Researcher: The target is coiled-coil-helix-coiled-coil-helix domain-containing protein 7, from Sauria: MTLHRGVIFKVPPQTNIFMPRKLQRLRDHDINPCLVEADASSKCMDKNNYNRDACTLYFLKYKSCKKFWNGIVMQRRKDGIKPDMPTAEEREKILASIGRIPY

The starting binder is a nanobody: EVQLVESGGGLVQPGRSLTLSCAASGFPYNFPPLGWYRQAPGKQRELVAAIDPESTIYADSVKGRFTISRDNAKNSIYLQMNSLRPEDTALYYCAALDNPTNTPYWGQGTQVTVSS

Structure prediction before any mutation:
């Protein structure tokens, strides 16, 4: 499993110099479990003329999301489970087993 | 239907304390990030405090005087306001982000007036 550098099993080639994360953007959902939260934060900043205080709740949610999934990654590393970052399908199952969104 | 209902505002003298409450309803499965904002006449709405399961954030102007807290069983947050100053006079709003949509919700506000 290939979560490093934002690639997965069937990854388009990395082809850009100016935007080294182009492949990662195409596959951001698989490597960034908090893409929805990140997008919500960005939309809030755009709508509010980049007033950070207006968007604090969005930043908190993004931060909590990252902390939760990092905790999962750390536990999976300890347990020898690959991939370290669960796939999108695995993440859905993990959230379903909890019965709520913990972030 | 999501609703946020603030209460606990009022007129108090400088140096006194007041506790605001915000009751949230209509969030079916979890208690999202919540916060208190305030708006004084002629000013922009500003953050006061925010809370999620892992952390709290305070505006610099209220650090050490205000405490935000959360009761997940009652779907409520509170703002304990100590050492109140005239500059704290404002309409205080509760705000939340819904899961999973990240839809923002605002209460109607509760007035806090700090005056001699």
């Amino acid at each position: 499993m290939t979560l490093h550098r934002g690639v997965i099993f069937k990854v388009p080639p990395q082809t850009n110099i100016f935007m080294p994360r182009k492949l990662q953007r195409l596959r951001d959902h698989d490597i960034n479990p908090c893409l929805v939260e990140a997008d919500a934060s960005s939309k809030c900043m755009d709508k509010n003329n980049y007033n950070r205080d207006a968007c604090t709740l969005y930043f908190l949610k993004y931060k909590s999301c990252k902390k939760f999934w990092n905790g999962i990654v750390m536990q999976r590393r300890k347990d020898g489970i690959k991939p370290d970052m669960p796939t999108a399908e695995e993440r859905e199952k993990i959230l379903a087993s909890i019965g709520r969104i913990p972030y | 239907e999501v609703q946020l209902v603030e209460s606990g505002g009022g007129l108090v003298q400088p140096g006194r304390s007041l506790t605001l409450s915000c009751a949230a309803s209509g969030f079916p499965y979890n208690f999202p990030p919540l916060g208190w904002y305030r708006q004084a006449p002629g000013k922009q709405r500003e953050l006061v405090a925010a809370i999620d399961p892992e952390s709290t954030i305070y505006a610099d102007s209220v650090k050490g005087r205000f405490t935000i807290s959360r009761d997940n069983a009652k779907n409520s947050i509170y703002l304990q306001m100590n050492s109140l100053r005239p500059e704290d006079t404002a309409l205080y709003y509760c705000a939340a982000l819904d899961n999973p949509t990240n839809t923002p919700y605002w209460g109607q506000g509760t007035q806090v007036t700090v005056s001699s």

Where does it sit?

Modeller: It lies along a helix bearing target Leu57, Tyr58, Leu60 and several lysines, and reaches the target's tail, Arg100 to Tyr103. Numbering is sequential along each chain, without an antibody scheme. All structures and binding effects here are computed, not measured.

Researcher: With that nanobody as the reference, what does proline 33 to aspartate do in CDR1?

Modeller: Predicted binding is far weaker. Pro33 rests against target Leu57 and Lys61, whereas the variant has no reliable placement. Burying a charge beside leucine is probably costly.

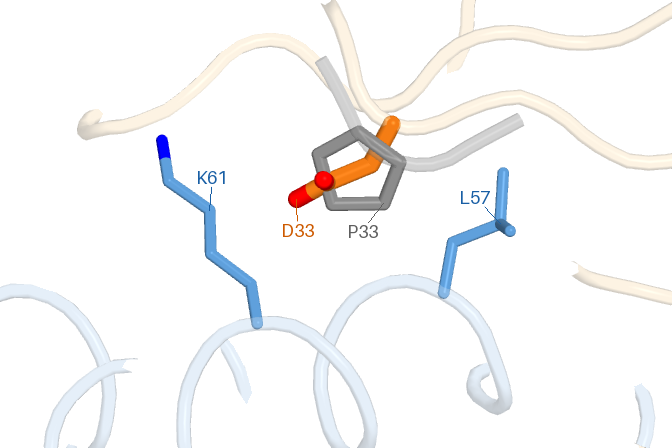
Proline 33 to aspartate, overlaid on the earlier pose, with the old side chain gray, the new orange, and target Leu57 and Lys61 blue. These views use one predicted model apiece and draw its polar contacts as dashes; a bond that most other predictions lack is treated as absent in the text.

Researcher: What about glycine 35 to serine, glutamate 54 to arginine, alanine 95 to glycine and proline 100 to isoleucine?

Modeller: That step comes out behind in the prediction, with an uncertain pose. Glu54 forms a salt bridge with target Lys67, which arginine might repel. The other replaced residues only graze the target, but could also matter.

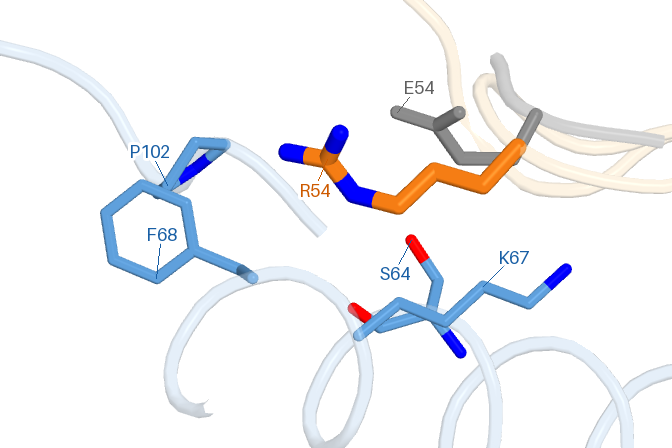
Glutamate 54 to arginine, with target Ser64 and Lys67.

Researcher: And proline 32 to asparagine?

Modeller: It is predicted to boost binding greatly, and becomes the reference. Pro32 has no lasting contact, while Asn32 meets target Tyr103 and hydrogen-bonds through its backbone to target Lys61. Binder Pro33 also gains target Leu60. Removing a rigid proline may let the loop settle closer.

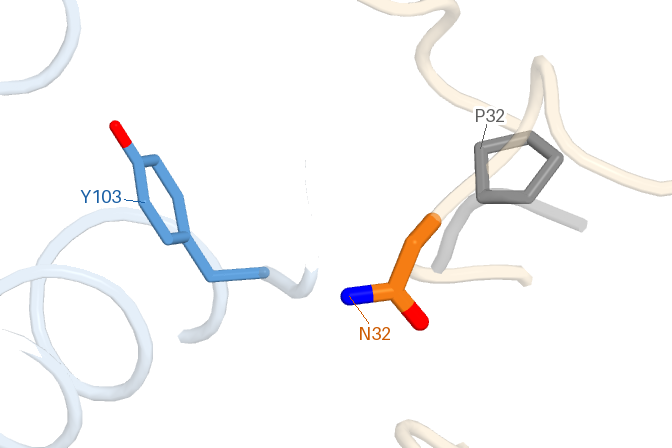
Proline 32 to asparagine near target Tyr103, with the old binder overlaid on the new pose.

Researcher: How about proline 33 to valine, glutamate 54 to aspartate and proline 104 to leucine?

Modeller: Predicted binding is stronger, so all three carry forward. Val33 and Asp54 keep their predecessors' contacts, while Leu104 lies against target Tyr58, which proline only brushes. Binder Asn32 trades its hydrogen bond to target Lys61 for bonds to Arg100 and Ile101, and binder Asp52 loses one to target Ser64. Covering the tyrosine may help, though no edit is isolated.

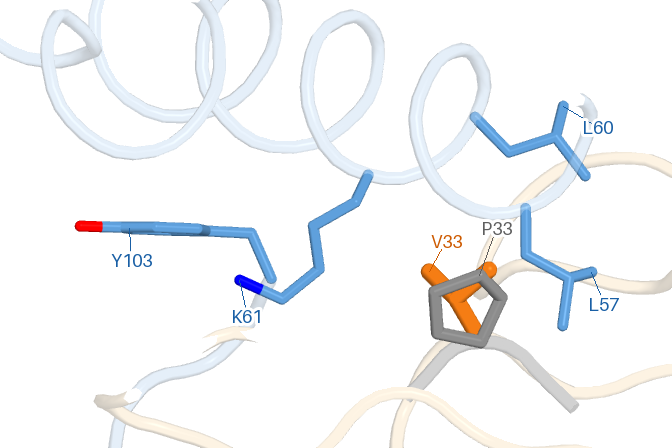
Proline 33 to valine, with target Leu57, Leu60 and Lys61.

Researcher: Asparagine 30 to glutamine, glycine 35 to phenylalanine and leucine 97 to phenylalanine?

Modeller: This is a much poorer predicted binder, with no dependable pose. In the reference, Asn30 bonds to target Ile101, and Leu97 nestles among target Leu57, Tyr58 and Lys61. Gly35 skims target Leu57, so a ring there may lack room.

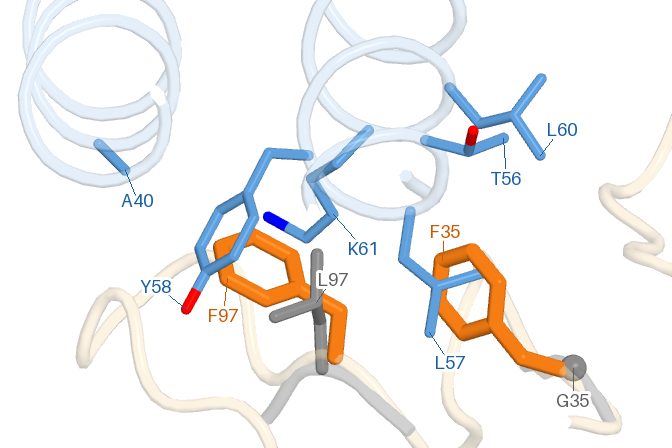
Leucine 97 and glycine 35 to phenylalanine, overlaid on the earlier pose, with target Leu57, Tyr58 and Lys61.

Researcher: Take glycine 35 to leucine, aspartate 52 to glycine, aspartate 54 to glutamate and leucine 104 to phenylalanine.

Modeller: Together they are predicted to diminish binding sharply. The variant cannot be placed reliably. Glycine removes the Asp52 side chain, which touches target Leu60 and pairs with Lys63, and bulk at binder position 35 is again suspect.

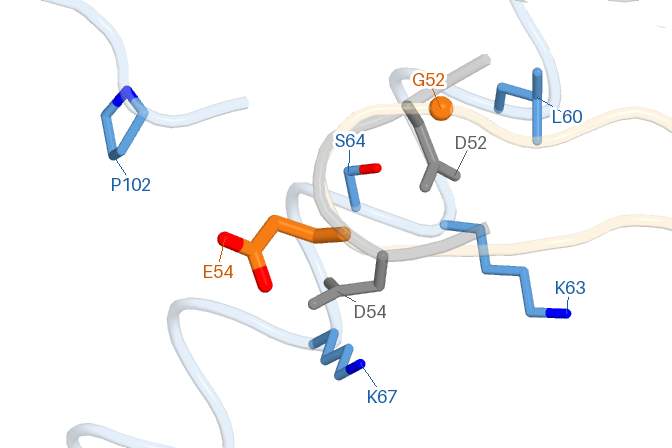
Aspartate 54 to glutamate and aspartate 52 to glycine, with target Leu60, Lys63 and Lys67.

Researcher: Alanine 96 to valine?

Modeller: Predicted binding is essentially unchanged, and the reference stays. Either side chain only grazes target Leu57. Binder Asn32 loses its bond to target Arg100 at no evident cost.

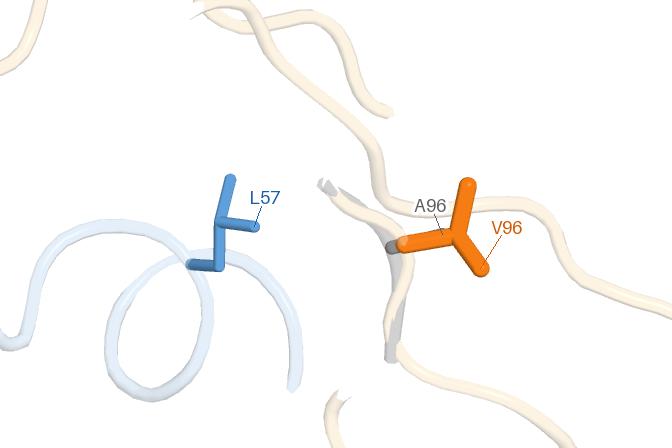
Alanine 96 to valine, with target Leu57.

Researcher: What of alanine 95 to phenylalanine, leucine 97 to tryptophan, asparagine 99 to leucine and leucine 104 to phenylalanine?

Modeller: The step comes out far behind in the prediction, without a trustworthy pose. Leucine cannot reproduce Asn99's side-chain hydrogen bond to target Lys61, and the added rings may crowd CDR3 against target Leu57 and Tyr58.

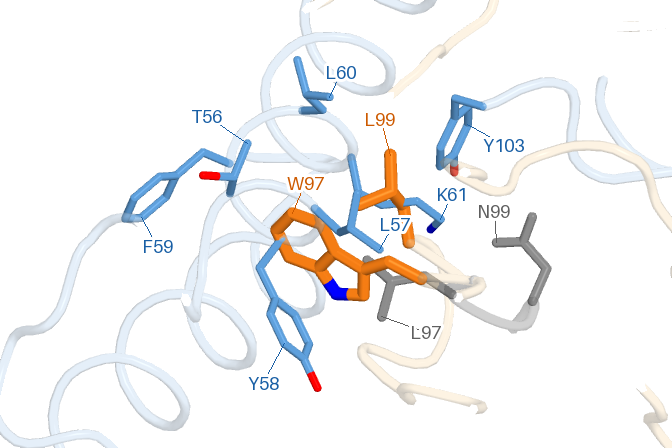
Leucine 97 to tryptophan and asparagine 99 to leucine, overlaid on the earlier pose, with target Leu57, Tyr58 and Lys61.

Researcher: And leucine 97 to tryptophan alone?

Modeller: It is predicted to weaken binding. Trp97 keeps leucine's partners and adds a hydrogen bond to the backbone of target Leu57. Despite other new contacts, binder Asn30 and Asn32 lose their bonds to target Ile101, suggesting that the large ring shifts the fit.

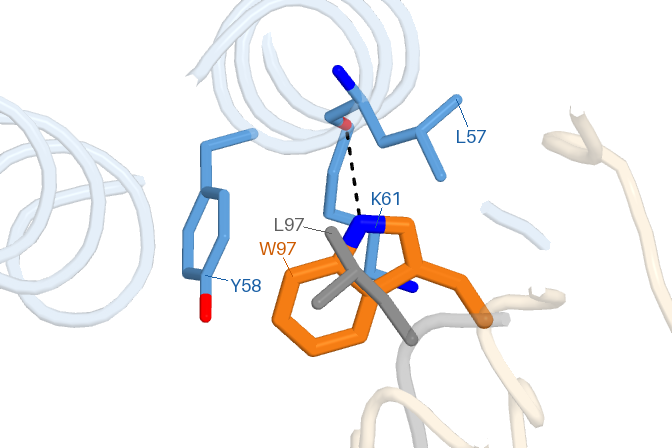
Leucine 97 to tryptophan, with target Leu57, Tyr58 and Lys61.

Researcher: Leucine 34 to isoleucine, aspartate 52 to tyrosine and asparagine 102 to isoleucine?

Modeller: They come out level in the prediction and are not kept. Ile102 exchanges a hydrogen bond to target Lys61 for broad packing that includes Val36 and Tyr58, while binder position 34 stays peripheral. Losing the salt bridges to target Lys63 and Lys67 may offset that packing.

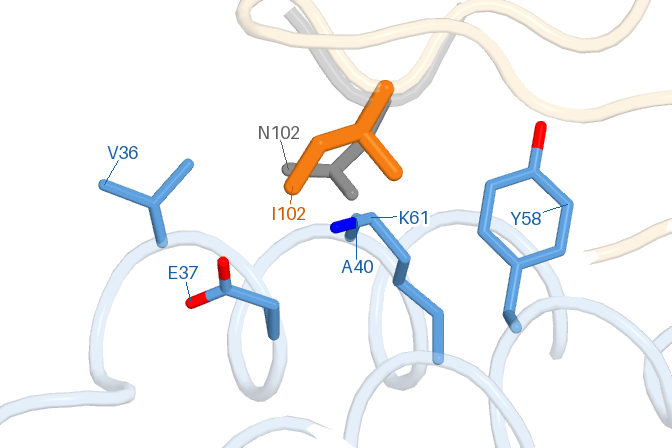
Asparagine 102 to isoleucine, with target Val36, Glu37, Ala40, Tyr58 and Lys61.

Researcher: How about asparagine 30 to proline, valine 33 to threonine, aspartate 52 to serine and isoleucine 57 to lysine?

Modeller: Predicted binding holds steady, and so does the reference. Pro30 loses the bond to target Ile101, Thr33 and Lys57 pack less, and the salt bridges to target Lys63 and Lys67 disappear. New hydrogen bonds from binder Ser52 and Asp54 to target Ser64 may compensate.

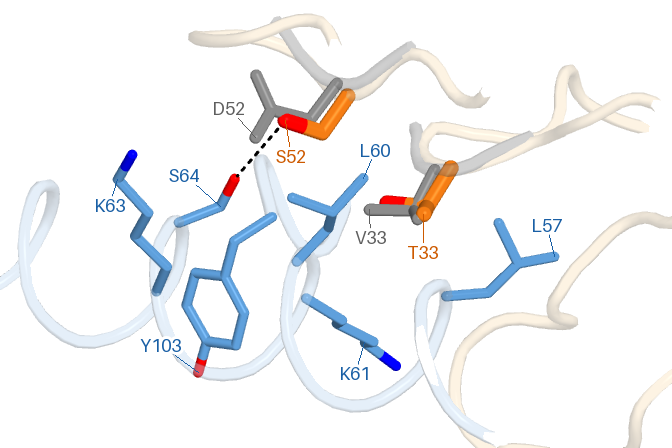
Valine 33 to threonine and aspartate 52 to serine, with target Leu57, Leu60 and Ser64.

Researcher: Aspartate 52 to threonine, serine 55 to tyrosine and leucine 97 to methionine?

Modeller: This is a comparable predicted binder, so nothing carries forward. Thr52 and Tyr55 touch target Leu60 but give up polar links to Lys63. Flexible, hydrophobic Met97 keeps leucine's contacts.

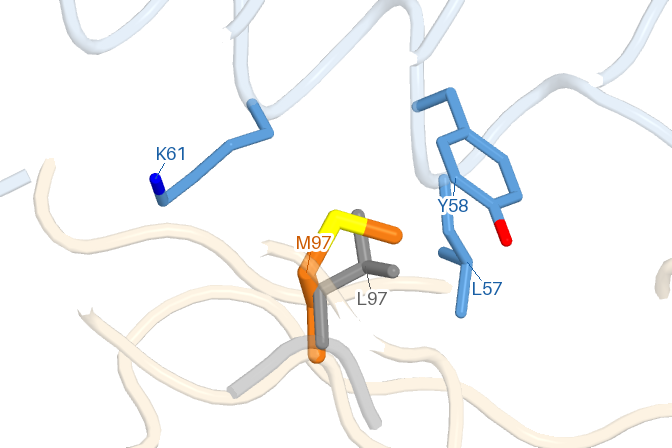
Leucine 97 to methionine, with target Leu57, Tyr58 and Lys61.

Researcher: What does serine 55 to isoleucine do?

Modeller: Predicted binding is weaker. A hydrogen bond to target Lys63 gives way to packing against Leu60 and Lys63, and binder Asn30 loses its bond to target Ile101. The contacts don't fully explain this, since the step with Tyr55 also sacrifices the lysine bond.

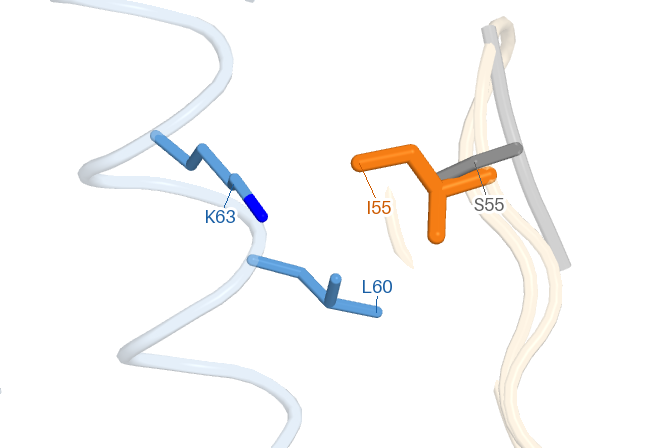
Serine 55 to isoleucine, with target Leu60 and Lys63.

Researcher: Isoleucine 57 to leucine, leucine 97 to tyrosine, asparagine 99 to aspartate and proline 100 to glutamate?

Modeller: These are predicted to strengthen binding, making a new reference. Asp99 turns a hydrogen bond with target Lys61 into a salt bridge. Tyr97 keeps target Tyr58 and Lys61, while binder Leu104 takes up target Leu57 and adds a backbone bond to Tyr58. Binder residue 57 leaves target Leu60, and Glu100 has no stable contact. Charge pairing may outweigh several lost hydrogen bonds, but the edits share the credit.

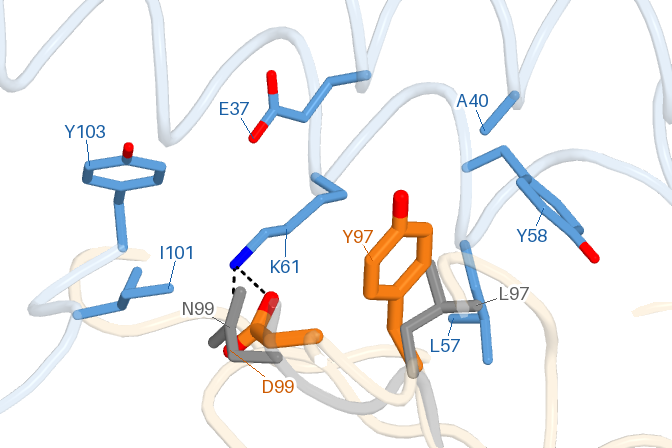
Leucine 97 to tyrosine and asparagine 99 to aspartate, with target Tyr58, Lys61 and Ile101.

Researcher: Asparagine 32 to tryptophan, tyrosine 97 to leucine, aspartate 99 to isoleucine and asparagine 102 to glutamine?

Modeller: Predicted binding is much weaker. Trp32 lets go of the target's tail, and Ile99 cannot form the salt bridge with target Lys61. Leu97 and Gln102 add packing, apparently too little to compensate.

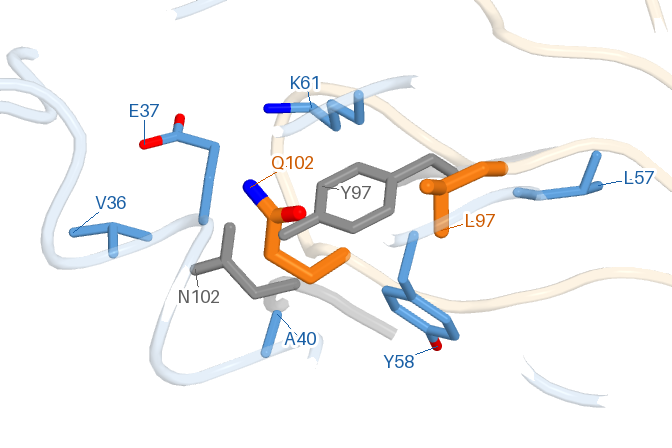
Tyrosine 97 to leucine and asparagine 102 to glutamine, with target Val36, Tyr58 and Lys61.

Researcher: And asparagine 102 to leucine?

Modeller: Predicted binding is about the same, and the reference stands. Both side chains simply lean on target Val36.

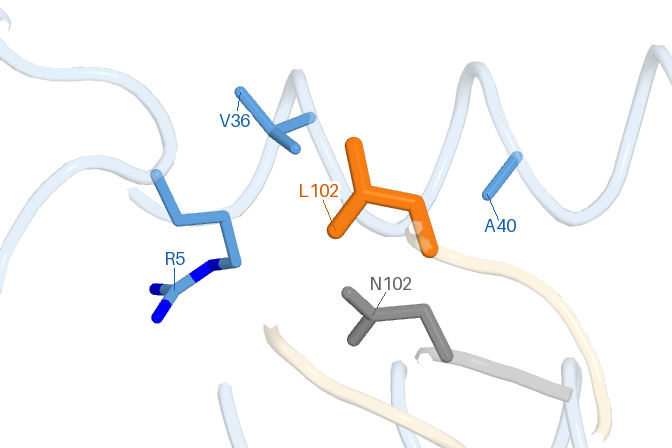
Asparagine 102 to leucine, with target Val36 and Ala40.

Researcher: Which design is best overall?

Modeller: The current reference, a far better predicted binder than the start, carries Asn32, Val33, Asp54, Leu57, Tyr97, Asp99, Glu100 and Leu104: EVQLVESGGGLVQPGRSLTLSCAASGFPYNFNVLGWYRQAPGKQRELVAAIDPDSTLYADSVKGRFTISRDNAKNSIYLQMNSLRPEDTALYYCAAYDDETNTLYWGQGTQVTVSS

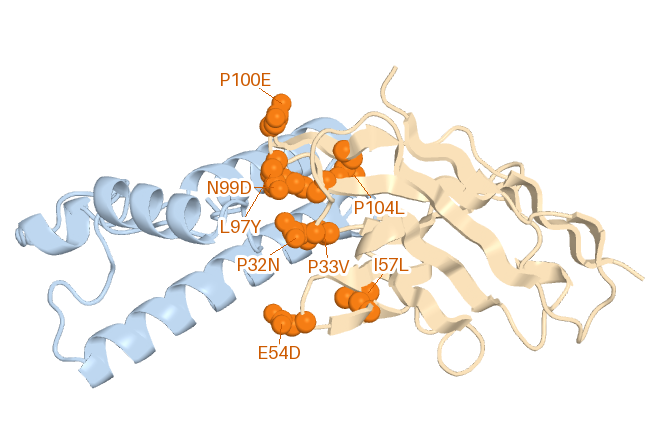
The final complex, with the target pale blue, the binder pale orange and side chains that differ from the start as orange spheres.

Researcher: What does this target want from a binder?

Modeller: The predictions favor hydrophobic cover for target Leu57, Tyr58 and Leu60, supplied by binder Val33, Tyr97 and Leu104, with framework Tyr37 alongside. Around that patch, aspartates at binder positions 99, 52 and 54 pair with target Lys61, Lys63 and Lys67 respectively, though the latter two bridges appear replaceable. Asparagine at 32, holding the target's tail, is the clearest single gain.

They disfavor aspartate at binder position 33, isoleucine at 55 and tryptophan at 97. Bulk at 35, arginine at 54 and hydrophobic replacements at 32 or 99 also look risky, although that evidence comes only from combined edits.